A lysine on the first helix of a GRAM domain-containing protein from Bacteroidota sits where both chains of an antibody Fv meet their target. The site runs from this helix across neighbouring strands to a patch of aspartates. Every structure and binding effect here is computed, so each is at best a plausible estimate, and none has been measured.

Target: MSANIREKLEAEKIVKDEPAMWVDSASVMQNGRLILTSKHLVFMLNDAQNAAITIDLDTINAISNETVLVDSNIMSVTYLQYDNVKFSVLNYEDWEKAIEGQRIQPHI

Starting Fv: VH: QVQLQESGPGLVAPSQSLSITCTVSGFSLTSYDVNWVRQPPGKGLEWLGMIYENGYADYNSALKSRLSISKDNSKSQVFLKMNSLHTDDTARYYCARQKGSYFDYWGQGTTVTVSS VL: DIVLTQSPASLSASVGETVTITCRASGNLFGQLAWYQQKQGKSPQLLVYYASTLADGVPSRFSGSGSGTQYSLKINSLQPDDFGSYYCQHPNFDDPTFGGGTKLEIK

Predicted starting complex, target first:
Amino acid sequence: MSANIREKLEAEKIVKDEPAMWVDSASVMQNGRLILTSKHLVFMLNDAQNAAITIDLDTINAISNETVLVDSNIMSVTYLQYDNVKFSVLNYEDWEKAIEGQRIQPHI
Amino acid sequence: QVQLQESGPGLVAPSQSLSITCTVSGFSLTSYDVNWVRQPPGKGLEWLGMIYENGYADYNSALKSRLSISKDNSKSQVFLKMNSLHTDDTARYYCARQKGSYFDYWGQGTTVTVSS
Amino acid sequence: DIVLTQSPASLSASVGETVTITCRASGNLFGQLAWYQQKQGKSPQLLVYYASTLADGVPSRFSGSGSGTQYSLKINSLQPDDFGSYYCQHPNFDDPTFGGGTKLEIK
Repeated sequence: MSANIREKLEAEKIVKDEPAMWVDSASVMQNGRLILTSKHLVFMLNDAQNAAITIDLDTINAISNETVLVDSNIMSVTYLQYDNVKFSVLNYEDWEKAIEGQRIQPHI
Repeated sequence: QVQLQESGPGLVAPSQSLSITCTVSGFSLTSYDVNWVRQPPGKGLEWLGMIYENGYADYNSALKSRLSISKDNSKSQVFLKMNSLHTDDTARYYCARQKGSYFDYWGQGTTVTVSS
Repeated sequence: DIVLTQSPASLSASVGETVTITCRASGNLFGQLAWYQQKQGKSPQLLVYYASTLADGVPSRFSGSGSGTQYSLKINSLQPDDFGSYYCQHPNFDDPTFGGGTKLEIK
């Protein structure tokens, strides 16, 4: 029947898959999962059948820990030079290393 | 050089099945995903589905009940099967290699006409 | 699912003119949009990917731009070889989709 998005993500070789929150433009935290594959950074809202956010790793320009006094683990992802998304993650440094590890490896 | 070539039946009767083979060269099916796209005469492009390098297949949700995509890595072939054909399935059928998220090499396509 | 709406559906232009084709999305594409060119009787060919990056061998008179839900392909100084159809495409996990196409005809 319909292909499960989990199966599609597994086809890309999941590297990391953790609870996270997307910080939308109104600064509202949206609960879900942040998933890193060999090709994409994907955010899934809880109970969603579709990805809410999909970003090609090849387009990521910068990753930084965008912290204000209250929260020290907001990962800011800049992609396509000027675009930006933010995720509240458990450990920024682990995420940075995981994403950089996939961006360094060539995908044939 | 990277090449993809589609081979199909040409003319098929309604209600029968369509089988098209995409033969690739210059790259390995274990390293690249392959997509299927069709184009009815005078109309636009419609994505049909794809097969990942690991063999998982994904389909256009509107057509998935009639589609099957598979491959044989050792023969460098990708297969498209579509059941229960209608005259609206008349189109040129393409296979295309995916690099990153985009289709960088396309076959020349093969025309399939569904007619009584 | 994301729906892509191209406009115009067709246009006529003369060699040397500059034209712009648009692709509007029903949701944010996060810059993941490609443009393909299809000359009469031929297979599509990739022109632009990631909204604004030219594919290898594509002349610099082509340029892509846009973000969010609005994207454009601009063709400066049209050449005879540029006439044909142009398609935008979003390569989503769920259902990669093409726009309806824009046919560019010689005036």

Numbering is sequential along each chain. Antibody residues are labelled heavy or light, and unlabelled residues belong to the target. Each mutant is made from the parent, the best design so far.

## Mutant 1

Q: Light Gly31 only grazes target Leu80. What does light G31K do?

A: Predicted affinity increases, and this mutant becomes the parent. The lysine lies against Leu80 and Asp83 and forms a salt bridge with the latter. That charge pair probably outweighs the loss of light Gln32's hydrogen bond to the Thr54 backbone.

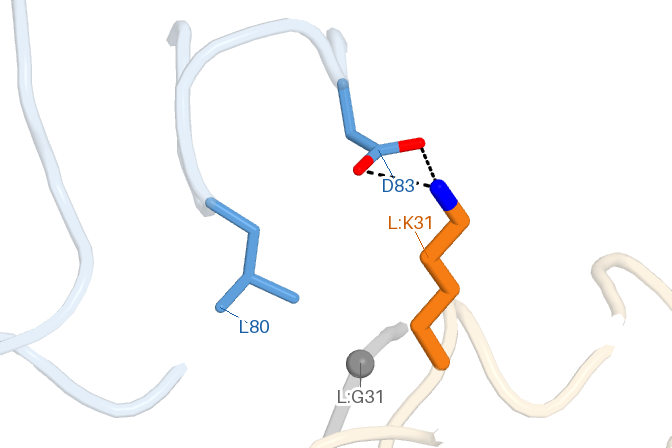
Light G31K near target Leu80 and Asp83, with the old side chain gray, the new one orange and target residues blue. These views use one predicted model apiece and draw its polar contacts as dashes; the text goes by what most predictions agree on, which may be fewer bonds.

## Mutant 2

Q: Heavy Tyr56 hydrogen-bonds to Glu7 and touches Ala11, while light Phe93 rests on Ile5, Lys8, Leu9 and Glu12. How does heavy Y56H/light F93L fare?

A: Computed binding goes down, so the parent stays. The histidine keeps both neighbours without the hydrogen bond. The leucine contacts His40, Val42 and Thr54, and its backbone bonds to Lys8, while heavy Asp58 loses its salt bridge to Lys8. A looser hold on the helix may be responsible, though neither mutation is isolated.

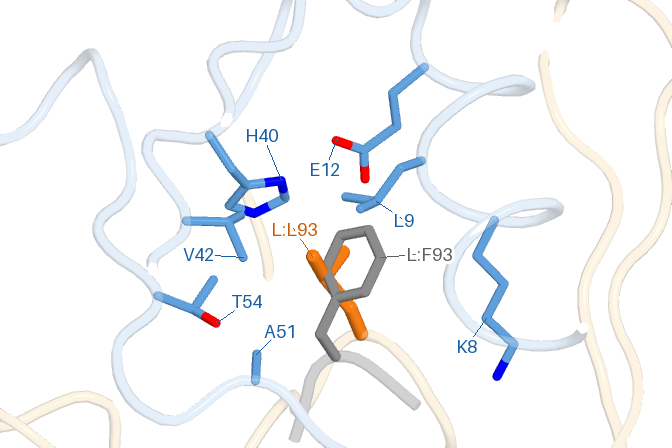
Light F93L among target Lys8, Leu9, Glu12, His40, Val42 and Thr54.

## Mutant 3

Q: Heavy Tyr56 bonds to Glu7, and light Gln32 brushes Thr54, Ile55, Asp56, Tyr79 and Leu80. What follows from heavy Y56I/light Q32W?

A: Predicted affinity decreases sharply, and the pair is dropped. The antibody cannot be placed reliably, leaving no new contacts to read. Crowding by tryptophan and removal of the tyrosine hydroxyl are both possible causes.

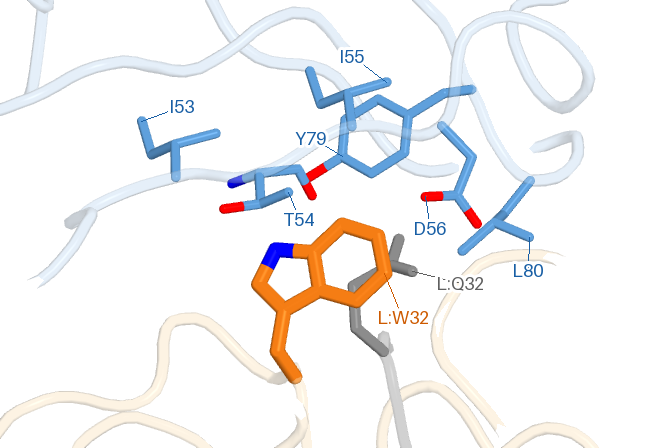
Light Q32W beside target Thr54, Asp56, Tyr79 and Leu80.

## Mutant 4

Q: Heavy Tyr52 leans on Ala11 and Glu12, whereas light Pro91 has no lasting target contact. What happens with heavy Y52L/light P91L?

A: Computed binding goes up, and both mutations carry forward. Heavy Leu52 merely skims Lys8 and Ala11, and light Leu91 makes no steady contact. Hydrogen bonds shift elsewhere: light Gln32 and light Asn92 gain them to the backbones of Thr54 and Ala51, heavy Ser101 trades one with His40 for one from its backbone to Asp56, and light Asp94 loses one to Lys8. The benefit seems indirect, perhaps from loops settling differently.

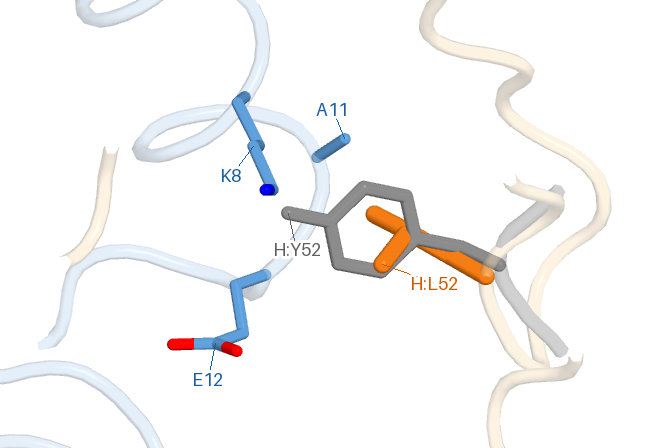
Heavy Y52L near target Lys8, Ala11 and Glu12.

## Mutant 5

Q: Heavy Asn54 hydrogen-bonds to the Ala11 backbone, and heavy Asp58 bonds to Asn4 and pairs with the charge of Lys8. Where does heavy N54H/D58L lead?

A: Predicted affinity decreases greatly, and the parent stands. The histidine hardly reaches Ala11, and the leucine lies against Asn4, Glu7 and Lys8. Asn4 finds other partners, but these apparently cannot make up for the polar bonds lost at both positions.

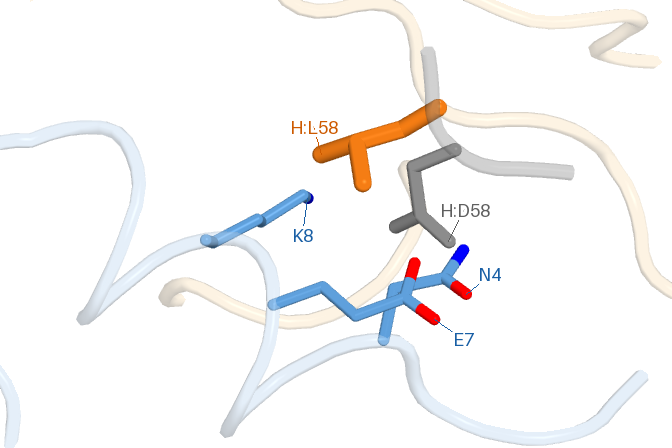
Heavy D58L beside target Asn4, Glu7 and Lys8.

## Mutant 6

Q: Heavy Gly100 just reaches Asp56, and light Phe30 sits on Trp22 and Ile53. What is the effect of heavy G100R/light F30R?

A: Computed binding goes down steeply, so neither is kept. Heavy Arg100 makes a salt bridge with target Asp58, but light Arg30 retains only Ile53, and backbone hydrogen bonds from heavy Ser101 and light Phe93 disappear. Putting a charge against a hydrophobic patch plausibly costs more than the new bridge returns.

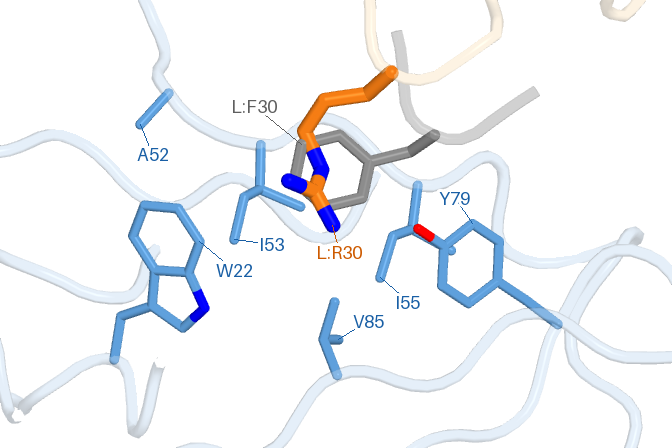
Light F30R near target Trp22, Ile53 and Tyr79.

## Mutant 7

Q: Heavy Gly100 has only its faint contact with Asp56, and light Gln32 bonds to the Thr54 backbone. How does heavy G100N/light Q32N compare?

A: Predicted affinity increases, giving a new parent. Heavy Asn100 rests against Asp56 and hydrogen-bonds to target Asp58, although heavy Ser101 loses its backbone bond to Asp56. Light Asn32 preserves the Thr54 bond. An amide donating to the acidic patch is an attractive explanation, but either mutation could contribute.

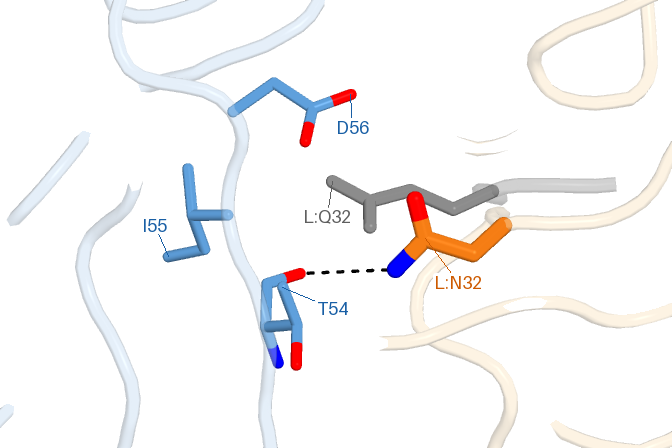
Light Q32N alongside target Thr54, Ile55 and Asp56.

## Mutant 8

Q: Heavy Lys99 has no consistent contact with the target. What does reversing its charge with K99E do?

A: Computed binding is essentially unchanged, and the parent is retained. The glutamate also finds no steady partner, though light Asp94 now touches Ile5. Position 99 is probably too far from the target for its charge to matter much.

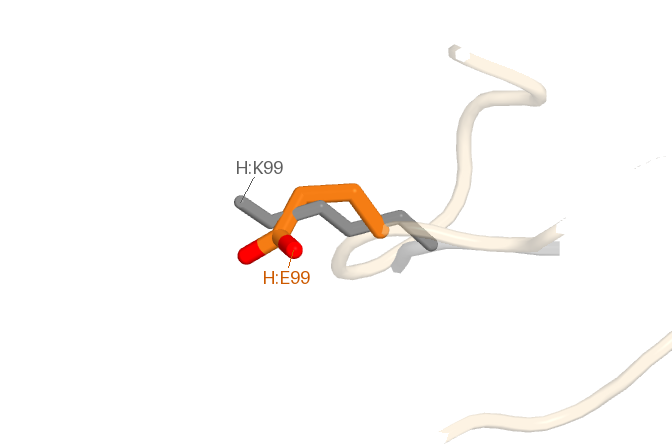
Heavy K99E, with no target residue close enough to draw.

## Mutant 9

Q: Light Tyr50 bonds to Asp56 and contacts Thr59 and Leu80. Light Phe93 nestles between the helix, His40 and Val42, its backbone bonding to Lys8 and Thr54. What comes of light Y50V/F93E?

A: There is a large decrease in predicted affinity, and the mutant is set aside. No dependable arrangement of the complex emerges. Valine lacks the hydroxyl for Asp56, and glutamate would bring charge among Ile5, Leu9 and Val42, so either could be at fault.

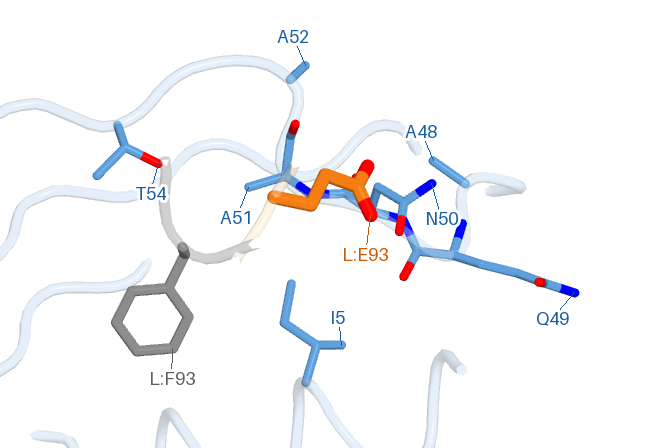
Light F93E laid onto the parent's pose, near target Ile5, Asn50, Ala51 and Thr54.

## Mutant 10

Q: Heavy Asp58 engages Asn4 and Lys8, while heavy Asn100 bonds to target Asp58. How does the design respond to heavy D58F/N100L?

A: Computed binding goes far down, leaving the parent in place. The phenylalanine meets Asn4, Glu7 and Lys8, and the leucine meets target Asp56 and Asp58. Both cover polar groups without bonding to them, which is likely costly.

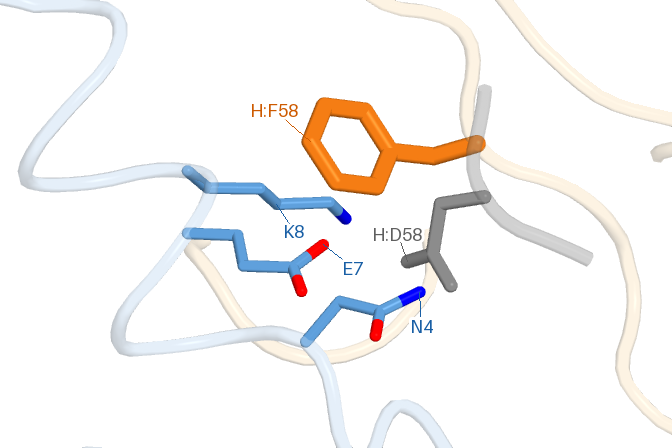
Heavy D58F beside target Asn4, Glu7 and Lys8.

## Mutant 11

Q: Light Phe30 covers Trp22 and Ile53, and light Asp94 touches Asn50 and bonds to the Ala51 backbone. What does light F30D/D94W bring?

A: Predicted affinity decreases by a wide margin, and both are discarded. Light Asp30 bonds to Tyr79 but leaves the hydrophobic patch and approaches the like charge of Asp83. Light Trp94 reaches Ile5, Lys8, Leu9 and Thr54, while light Phe93 loses Ile5 and light Asn32 loses its Thr54 bond. Repulsion and competition for space may both contribute.

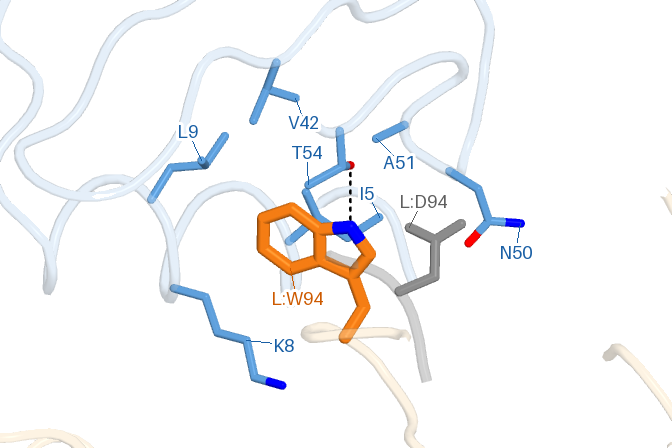
Light D94W among target Ile5, Lys8, Leu9, Asn50, Ala51 and Thr54.

## Mutant 12

Q: Light Phe30 lies on Trp22 and Ile53, and light Asn92 grazes Ala51, Ala52 and Thr54. What about light F30W/N92V?

A: Computed binding goes down sharply, so the parent remains. The tryptophan keeps both contacts, adding Val85 and a bond to the Ala52 backbone, and the valine touches Thr54. Heavy Asn100 loses its bond to target Asp58, but the contacts do not readily explain so large a drop.

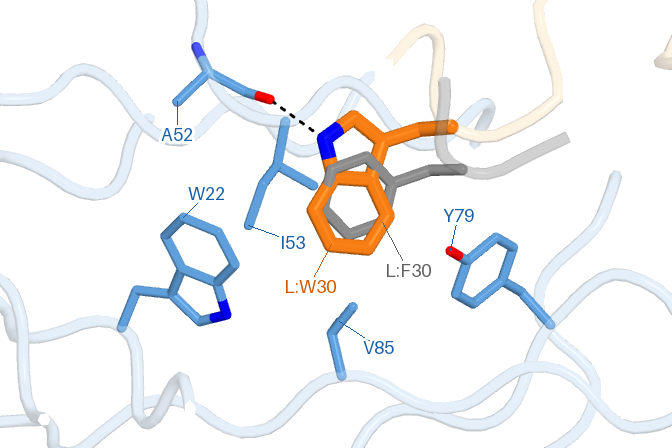
Light F30W near target Trp22, Ala52, Ile53 and Val85.

## Mutant 13

Q: Light Tyr50 bonds to Asp56 and leans on Thr59 and Leu80, while light Asn92 lightly meets Ala51, Ala52 and Thr54. How does light Y50R/N92D turn out?

A: Predicted affinity decreases greatly, and neither carries forward. The complex is too uncertain to show new contacts. Arginine may be a poor substitute for the ring despite the nearby acids, or the added aspartate may be unwelcome.

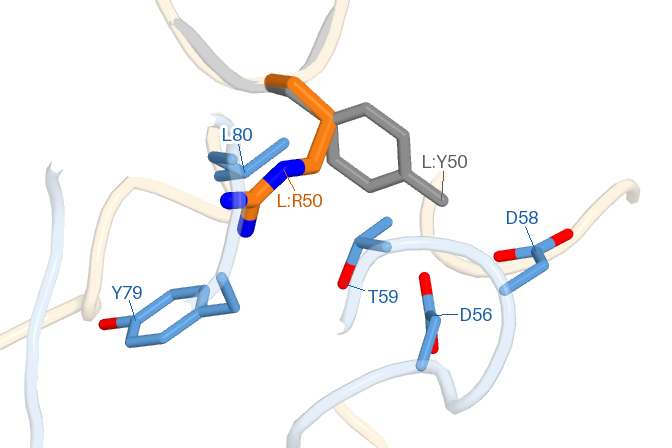
Light Y50R laid onto the parent's pose, near target Asp56, Asp58, Thr59 and Leu80.

## Mutant 14

Q: Heavy Ser101 skims Asp56, and light Asp95 skims Met1 and Lys8. What results from heavy S101Y/light D95R?

A: Computed binding goes down, and the parent is kept. The tyrosine bonds to His40 and touches Thr54, while the arginine scarcely reaches Asn4 and Lys8. Heavy Asn100 loses its hold on target Asp56 and Asp58, suggesting that its bulkier neighbour displaces it.

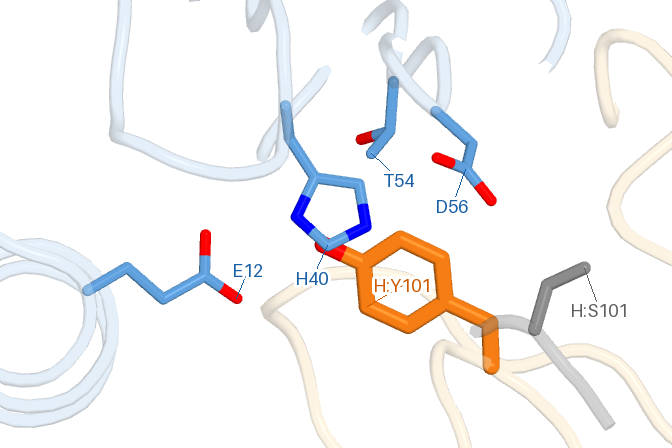
Heavy S101Y near target Glu12, His40, Thr54 and Asp56.

## Mutant 15

Q: Heavy Asp58 bonds to Asn4 and Lys8, and light Phe93 spans the helix, His40 and Val42. What does heavy D58Q/light F93L do?

A: Predicted affinity stays about level, so the parent is not replaced. The glutamine bonds to the Asn4 backbone, and heavy Asp33 takes over the Lys8 salt bridge. The leucine keeps most of the ring's neighbours, though not the backbone bonds. Each replacement seems to preserve enough of the original chemistry, which hints that heavy Y56H was the costlier part of mutant 2.

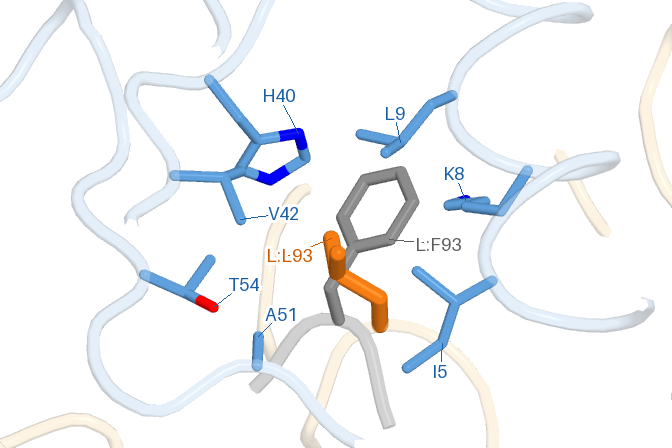
Light F93L among target Ile5, Lys8, Leu9, His40, Val42 and Thr54.

## What the predictions favor

Mutant 7 is the best design overall, carrying heavy Y52L/G100N and light G31K/Q32N/P91L. Its computed binding is far better than the starting design's, and its interface is predicted with moderate confidence.

Final Fv: VH: QVQLQESGPGLVAPSQSLSITCTVSGFSLTSYDVNWVRQPPGKGLEWLGMILENGYADYNSALKSRLSISKDNSKSQVFLKMNSLHTDDTARYYCARQKNSYFDYWGQGTTVTVSS VL: DIVLTQSPASLSASVGETVTITCRASGNLFKNLAWYQQKQGKSPQLLVYYASTLADGVPSRFSGSGSGTQYSLKINSLQPDDFGSYYCQHLNFDDPTFGGGTKLEIK

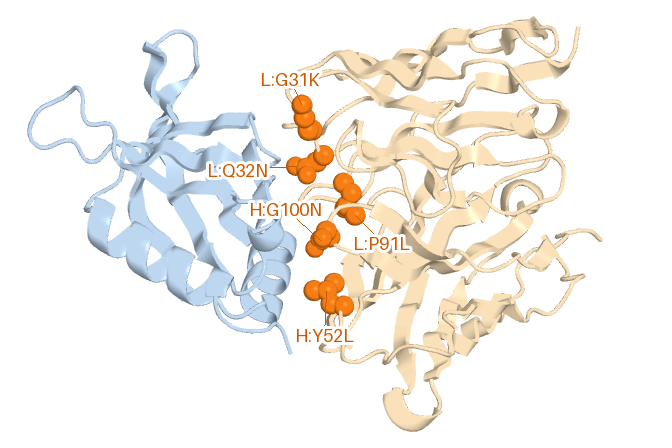
The final complex, with the target pale blue, the antibody pale orange and side chains that differ from the start as orange spheres.

On the light chain, the predictions favor phenylalanine at 30 against Trp22 and Ile53, lysine at 31 for Asp83, an amide at 32 for the Thr54 backbone, and tyrosine at 50 for Asp56. Light 93 suits a hydrophobic side chain between the helix and Val42, either phenylalanine or, in one pairing, leucine. On the heavy chain, they favor tyrosine at 56 and a polar residue at 58 facing the helix, with asparagine at 100 toward the acidic patch. The leucines at heavy 52 and light 91 are favored as a pair, apparently indirectly.

Most of these preferences rest on paired mutations, and only light G31K shows a predicted gain alone. With that caution, the predictions argue against charge at light 30, glutamate at light 93, loss of the light 50 ring, and hydrophobic replacements at heavy 58 and 100. They also discourage extra bulk at light 30, 32 and 94 or heavy 101, even where it adds contacts.